Exploring a nanobody interface with a DUF5655 protein

The binder covers a patch of beta strands and neighbouring loops, where tyrosines mix with charged and small polar side chains. This surface belongs to a DUF5655 domain-containing protein from an unclassified Microbacterium. All the structures and binding outcomes described here come from computation, and none has been measured.

Target sequence: MDQEPTVEQYLDGKSPEVVALYDRFIELAEGCGPFIYSVNKSAITIKGTRRGFAGVVPGDDHLRGYLDLTRAIGADPRIQRSAPYESRLFVNYFRVTSLDEMDDTFAQWLAEAYEVGRGAHLAGPKQR

Starting nanobody (VHH): EVQLVESGGGLVQAGGSLRLSCVASGIDIEGAALAWYRQPPGNERDWVATIRGESTDYADSVKGRFTVSRDNAKNTLYLQMNSLEPEDTATYYCWDLFQDIWGQGTLVTVSS

Structure prediction before any mutation:
Amino acid sequence: MDQEPTVEQYLDGKSPEVVALYDRFIELAEGCGPFIYSVNKSAITIKGTRRGFAGVVPGDDHLRGYLDLTRAIGADPRIQRSAPYESRLFVNYFRVTSLDEMDDTFAQWLAEAYEVGRGAHLAGPKQR
Amino acid sequence: EVQLVESGGGLVQAGGSLRLSCVASGIDIEGAALAWYRQPPGNERDWVATIRGESTDYADSVKGRFTVSRDNAKNTLYLQMNSLEPEDTATYYCWDLFQDIWGQGTLVTVSS
């Protein structure tokens, strides 16, 4: 299908600052373990062995995206909204404008999402 | 730029069926993560069903009665609703997870 965009197309024309935000996000995701890209017109998404677990959309001056967790992330200025969207999962939307915002806490959120990508949420009882 | 437009709602007798449509523009629904929610009168929006890639999932209250599907050529998401009950009365919304975009909603009223 010639309709699927590439990561390079998503980053084309973006500032070096936004590209650095994207690279940091990917570096953190790589720290969790192997994954594959599933890039589409809506987002650059990444998938573990069972399912997608996160995605990003580079903006003009920010990186926005989402993390699939078994919980809603509590109050944090980086989290724009959380919502249930499957019987065991919540999507958590984030927006970051600096590398400092992708700290150890953000990395932990991404590690939780990575476990969803491995299907770990399917092994236990439902959570809220 | 991104828009989702629901249709197919209406008045139906208990036990009946309806199929809702959600036409997308500005995104490709192939590869998207899409969901249906519903908002009963005077209540919060509740998750109904999700389709993401080849995977589907349903709220317990609709499992076995509702089926989510898509037609990539028409860029349209569907919700087939069978064995409707008065408790299914709600405004139904489609939602795109990746863009966090909602449609305007379509009202379904199930009379007893």
């Amino acid at each position: 299908m010639d309709q699927e965009p590439t990561v390079e197309q998503y980053l084309d024309g973006k500032s070096p600052e936004v590209v650095a935000l994207y690279d940091r996000f990917i570096e953190l995701a790589e720290g969790c373990g192997p994954f594959i890209y599933s890039v589409n017109k809506s987002a650059i998404t990444i998938k573990g062995t069972r399912r997608g677990f996160a995605g990003v959309v580079p903006g003009d001056d920010h990186l926005r995206g989402y993390l699939d967790l078994t919980r809603a992330i509590g109050a944090d200025p980086r989290i724009q909204r959380s919502a249930p969207y499957e019987s065991r999962l919540f999507v958590n939307y984030f927006r970051v404008t600096s590398l400092d915002e992708m700290d150890d806490t953000f990395a932990q959120w991404l590690a939780e999402a990575y476990e969803v990508g491995r299907g770990a949420h399917l092994a236990g009882p439902k959570q809220r | 730029e991104v828009q989702l437009v629901e249709s197919g709602g209406g008045l139906v007798q208990a036990g009946g069926s309806l199929r809702l449509s959600c036409v997308a523009s500005g995104i490709d629904i192939e590869g998207a993560a899409l969901a249906w929610y519903r908002q009963p009168p005077g209540n919060e929006r509740d998750w109904v069903a999700t389709i993401r890639g080849e995977s589907t999932d349903y709220a317990d209250s609709v499992k076995g009665r509702f089926t989510v599907s898509r037609d990539n050529a028409k860029n349209t998401l569907y919700l087939q609703m069978n064995s409707l009950e008065p408790e299914d009365t709600a405004t139904y919304y489609c939602w795109d997870l990746f863009q966090d975009i909602w449609g305007q909603g379509t009202l379904v009223t199930v009379s007893s």

Residues are numbered sequentially along each chain, not by an antibody scheme. Replacements are always in the binder. Each mutant is built on and compared with the baseline, the best design up to that point.

1. If T50W is introduced, does binding go down? Prediction: Yes, it drops. Thr50, in CDR2, lies against target Tyr85 and Glu86 and hydrogen-bonds to the Tyr85 backbone. Tryptophan keeps only the packing on Glu86, and the binder's Trp47 and Asp57 also lose their hydrogen bonds to the target backbone. The large ring probably pushes this closely fitted edge away. The baseline stays.

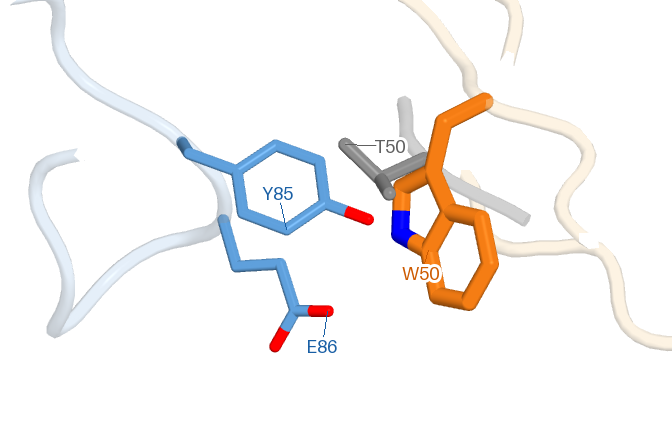
T50W beside target Tyr85 and Glu86, with the old side chain in gray, the new one in orange and target residues in blue. Each close-up shows one of several predicted models, with close polar atoms joined by dashes; the text counts only contacts that most of the models share.

2. How does L97V+D100Q compare with the baseline in affinity? Prediction: It falls far short. In CDR3, Leu97 rests on target Tyr66, Tyr85 and Val91, while Asp100 forms a salt bridge with target Arg81 and touches Tyr93. The mutant cannot be placed reliably on the target. Valine may underfill the hydrophobic patch and glutamine lacks the charge for a salt bridge, but their effects cannot be separated. Neither is kept.

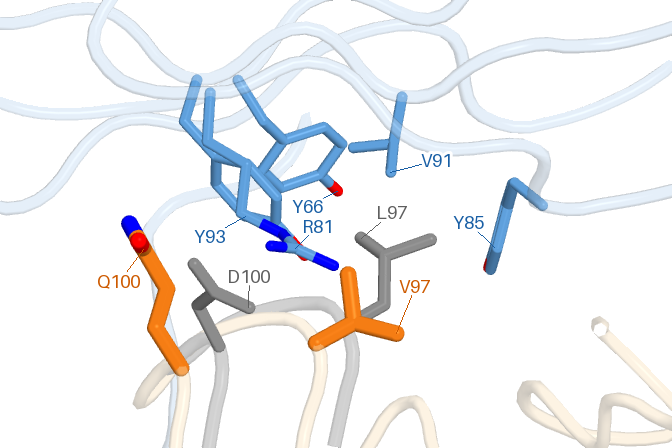
L97V+D100Q with target Tyr66, Arg81, Tyr85, Val91 and Tyr93.

3. Is F98L worth making? Prediction: Probably not; binding falls sharply. Phe98, in CDR3, spans target Asn40, Ser42, Thr45 and Tyr66. With leucine, no dependable bound arrangement emerges. A plausible reading is that leucine covers less of this rather polar surface and offers no hydrogen bonds in return. Phe98 remains.

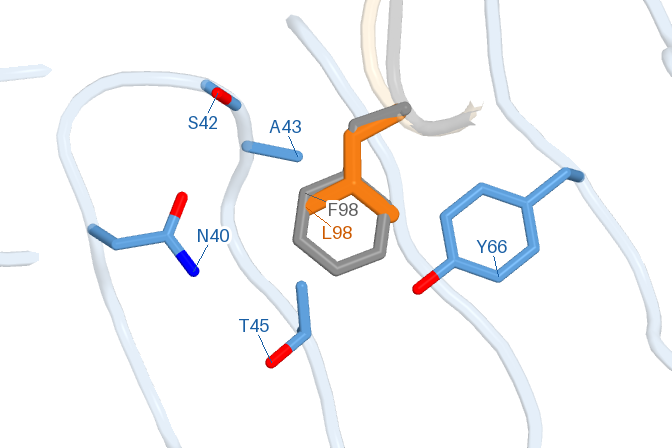
F98L with target Asn40, Ser42, Ala43, Thr45 and Tyr66.

4. Suppose L97F+Q99L were present. Would the nanobody be a poorer binder? Prediction: Yes, a poorer one. Phe97 keeps leucine's packing partners and its backbone hydrogen bond to target Tyr93. Leu99, also in CDR3, gives up glutamine's hydrogen bonds to target Arg64 and the Ser42 backbone, and only grazes Ser42. The binder's Phe98 also slips off target Asn40. The lost polar contacts may explain the decline, though the larger ring at 97 could contribute. Both replacements are dropped.

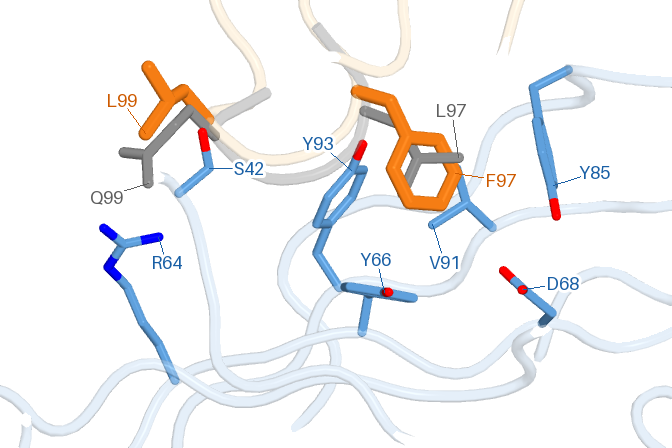
L97F+Q99L with target Ser42, Arg64, Tyr66, Tyr85, Val91 and Tyr93.

5. Would T50R+D57E compromise the binder's hold? Prediction: Yes, that is likely. In CDR2, Arg50 gains a salt bridge with target Glu86, but it loses threonine's hydrogen bond to the Tyr85 backbone and brings positive charge near target Arg51. Glu57 retains aspartate's hydrogen bonds to target Ser87, along with its awkward closeness to the negative Glu86. Both mutants at position 50 lose the same backbone bond, which suggests that it matters. The baseline is unchanged.

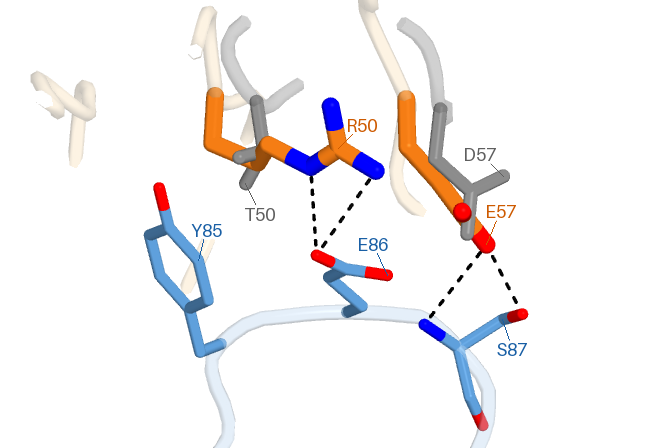
T50R+D57E with target Tyr85, Glu86 and Ser87.

6. Does binding decline with R52L+F98N? Prediction: Yes, it declines. Arg52, in CDR2, forms a salt bridge with target Asp68 and hydrogen-bonds to Tyr66 and Tyr85. The mutant docks differently, with Leu52 against target Tyr93, and Asn98 packing on Tyr66 and Tyr85 while hydrogen-bonding to Asp68. Removing the charged partner of Asp68 may free the binder to shift, although either replacement could be responsible. The pair is set aside.

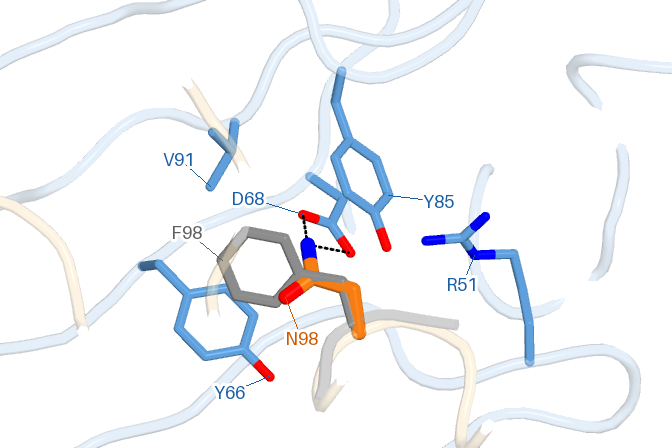
F98N near target Arg51, Tyr66, Asp68, Tyr85 and Val91, with the old binder laid onto the new pose.

7. How does D100L measure up to the baseline in affinity? Prediction: It falls short. Leucine cannot reproduce the salt bridge between Asp100 and target Arg81, and the modelled placement of the binder becomes uncertain. Since this replacement stands alone, it supports a real role for the aspartate, probably through charge pairing. Asp100 stays.

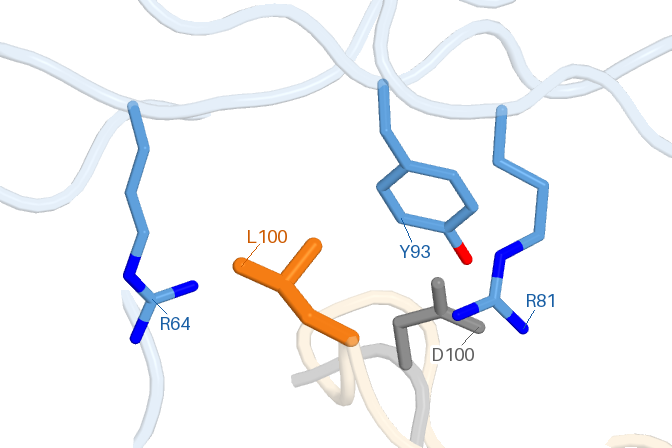
D100L with target Arg64, Arg81 and Tyr93.

8. Is D57G+D100E worthwhile for binding? Prediction: Probably not; a large loss is expected. Glycine removes the side chain with which Asp57 reaches target Ser87, and it may loosen CDR2. Glutamate preserves the charge at 100, but its extra length may suit target Arg81 less well. Without a trustworthy model of this complex, both explanations are tentative. Neither replacement goes forward.

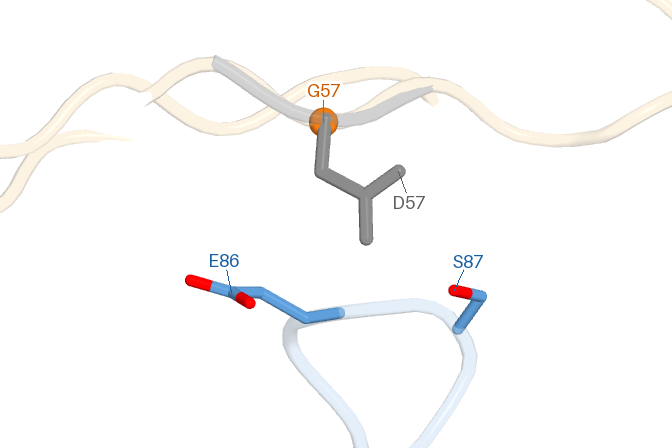
D57G near target Glu86 and Ser87, with the mutant laid onto the earlier design's pose.

9. With G31N in place, would the nanobody bind more poorly? Prediction: No, it would bind better. Gly31, in CDR1, only brushes target Asn40. Asparagine supplies an amide that hydrogen-bonds to target Glu4, near the start of that chain. The gain plausibly comes from adding a polar contact at the rim without disturbing the centre. G31N joins the baseline.

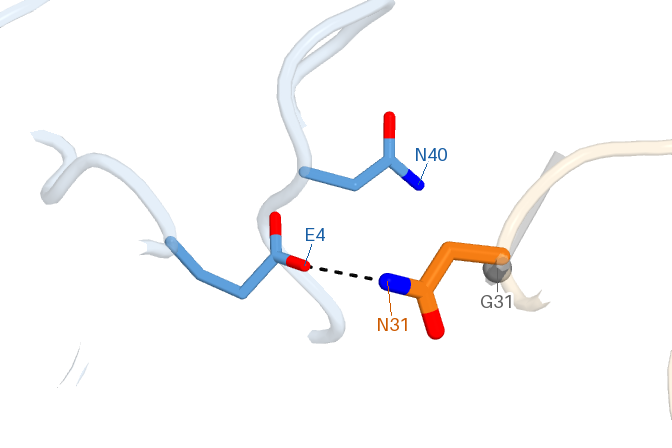
G31N with target Glu4 and Asn40.

10. Would N31K+F98E weaken the grip on the target? Prediction: Yes, and probably by a lot. Lys31 turns the hydrogen bond with target Glu4 into a salt bridge. Glu98 hydrogen-bonds to target Asn40 and still touches Ser42 and Tyr66, but leaves Thr45. The binder's Asp96 gains a hydrogen bond to target Ser42, while its Asp28 loses a salt bridge with target Lys41 and its Leu97 parts from Tyr66. Partly burying a negative charge at 98 may cost more than the new bonds repay, though Lys31 could share the blame. Both are discarded.

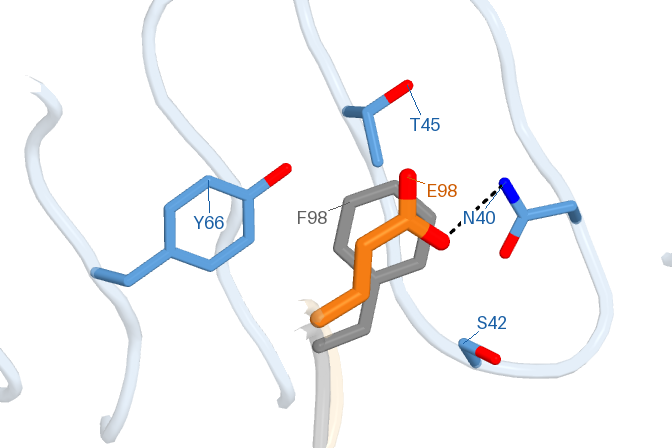
F98E with target Asn40, Ser42, Thr45 and Tyr66.

11. If L97F+Q99E goes in, does binding drop? Prediction: Yes, steeply. Gln99 hydrogen-bonds to target Ser42 and Arg64, and a glutamate might seem a natural partner for that arginine. Yet the mutant finds no convincing position on the target. Phe97 also appears in mutant 4, with a smaller predicted loss, so an acid beside the binder's Asp100 may be an added burden. Contacts cannot confirm this. The baseline holds.

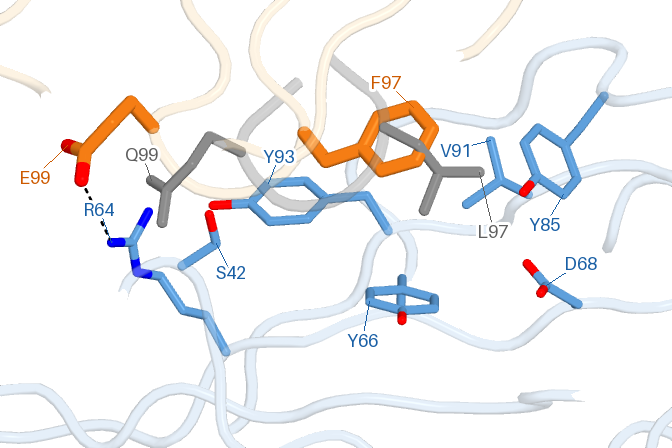
L97F+Q99E with target Ser42, Arg64, Tyr66, Tyr85, Val91 and Tyr93.

12. Where does F98L+Q99L stand against the baseline in affinity? Prediction: Far below it. The pair removes both the ring that lies across target Thr45 and Tyr66 and the amide that bonds to Ser42 and Arg64. The bound structure is again unreliable. F98L alone gives a large predicted loss in mutant 3, and a second leucine brings no rescue. Neither is retained.

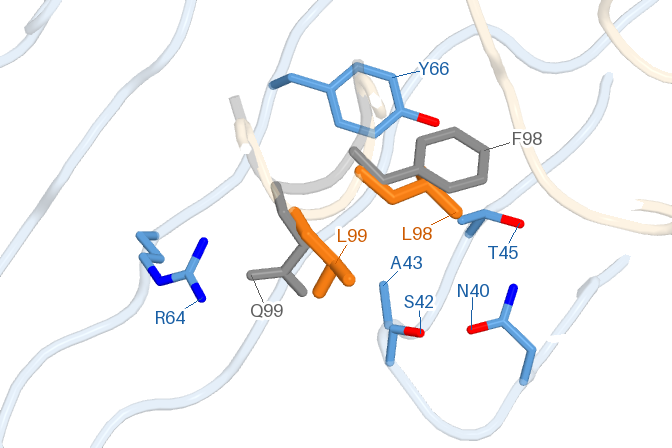
F98L+Q99L with target Asn40, Ser42, Thr45, Arg64 and Tyr66.

13. Is L97W worth adopting? Prediction: Probably not; binding falls a long way. Tryptophan keeps leucine's contacts and reaches target Asp68, while the binder's Trp95 picks up target Ala83. CDR2 suffers, however: Thr50 and Arg52 lose their contacts with target Tyr85, and Asp57 stops packing on Glu86. The bulky ring seems to crowd the space around Tyr85, so touching more of the target need not mean fitting it better. Leu97 remains.

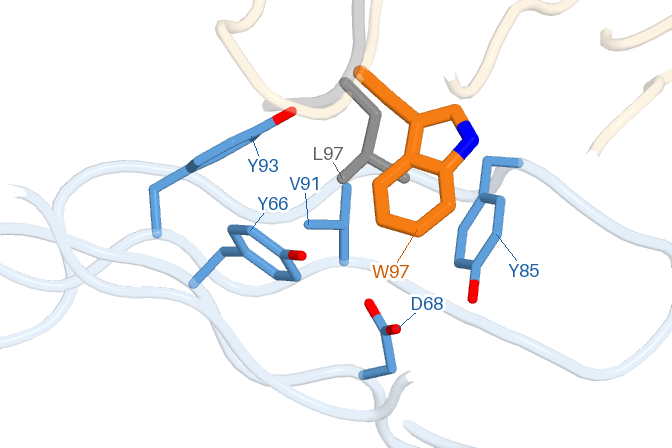
L97W with target Tyr66, Asp68, Tyr85, Val91 and Tyr93.

14. Suppose the binder carried L97I+F98Q. Would it bind less well? Prediction: No, better. Ile97 lets go of target Tyr66 but keeps Tyr85, Val91 and the backbone hydrogen bond to Tyr93. Gln98 still packs on target Ser42 and Tyr66 and adds hydrogen bonds to Asn40 and Tyr66. The binder's Asp96 gains a bond to target Ser42 as Gln99 loses its own, and Asp57 no longer packs on target Glu86. A neutral amide may suit this polar surface, but the credit belongs to the pair. Both enter the baseline.

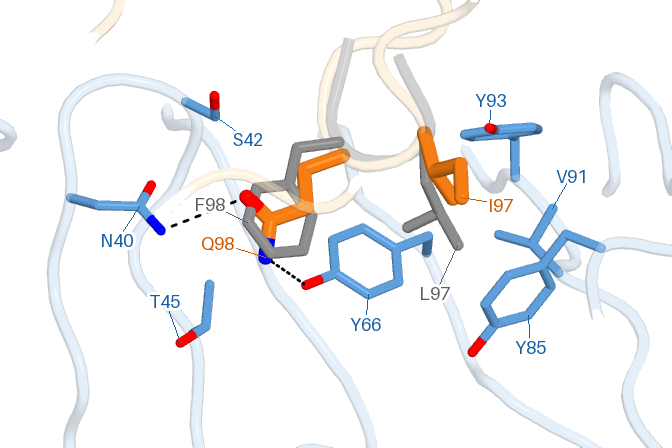
L97I+F98Q with target Asn40, Ser42, Thr45, Tyr66, Tyr85, Val91 and Tyr93.

15. Is Y58T+D96G likely to loosen the binder's hold? Prediction: Yes, it probably does. Position 58, in CDR2, hardly meets target Ser87 as either tyrosine or threonine. In CDR3, Gly96 loses aspartate's hydrogen bond to target Ser42, and the binder's Gln98 loses its bond to target Asn40. Glycine may make the loop too flexible, although an indirect effect of Thr58 is possible. The baseline keeps Tyr58 and Asp96.

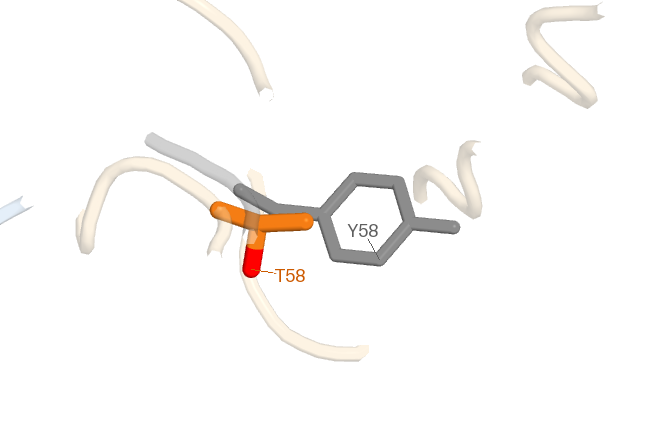
Y58T, with no target residue close enough to be drawn.

16. If I27M+Q98R is introduced, does binding go down? Prediction: No, it goes up. In CDR1, Ile27 only skims target Lys41 and Ser42, and methionine makes no lasting contact. Arg98 gives up glutamine's hydrogen bonds but stays against target Tyr66, forms a salt bridge with Asp68 and hydrogen-bonds to Tyr85, despite the like charge of nearby Arg51. The binder's Asn31 and Asp96 lose their bonds to target Glu4 and Ser42, while its Asp28 escapes an unfavourable approach to Glu4. The new salt bridge is the likeliest source of the gain, though Met27 is not tested separately. Both are carried forward.

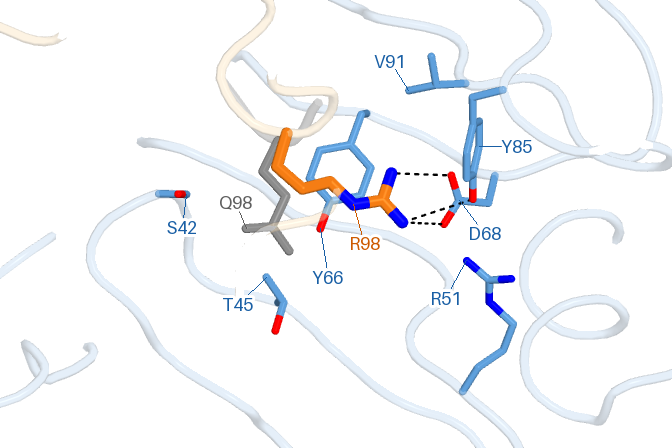
Q98R with target Arg51, Tyr66, Asp68, Tyr85 and Val91.

Mutant 16 is the best design overall, differing from the start by I27M+G31N+L97I+F98R. It is predicted to bind far better than the starting nanobody, and its interface is modelled with confidence.

Final sequence: EVQLVESGGGLVQAGGSLRLSCVASGMDIENAALAWYRQPPGNERDWVATIRGESTDYADSVKGRFTVSRDNAKNTLYLQMNSLEPEDTATYYCWDIRQDIWGQGTLVTVSS

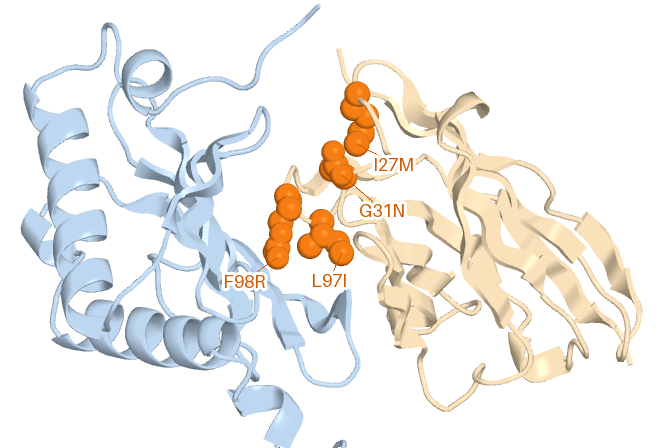
The final complex, with the target in pale blue, the binder in pale orange and side chains that differ from the start as orange spheres.

What does this target want from a binder? The predictions favor a snug hydrophobic centre bordered by well-placed polar groups. The binder's Trp95 and Ile97 cover target Tyr85 and Val91, with Trp95 also resting on Ala83 and Tyr93. Position 97 does best with a medium aliphatic side chain, leucine or isoleucine. Position 98 does best with a long hydrogen-bond donor, glutamine or especially arginine, which can reach target Asp68. Aspartate is favored at 100, opposite target Arg81.

Along the target's Pro84 to Ser87 stretch, the binder's framework residues Tyr37 and Trp47 join Thr50 and Asp57 in hydrogen-bonding to the backbone, and the small threonine appears to fit best at 50. The binder's Arg52 pairs with target Glu86 in the final model. Asparagine at 31 is favored over glycine, although its rim contact does not persist.

The predictions argue against bulky side chains at 50 and 97 and against leucine at 98 or 100. With less certainty, because they are tested only in pairs, they also disfavor acids at 98 or 99, leucine at 52 or 99, and glycine at 57 or 96. A new salt bridge or extra packing is not expected to help if it costs the close fit around target Tyr85.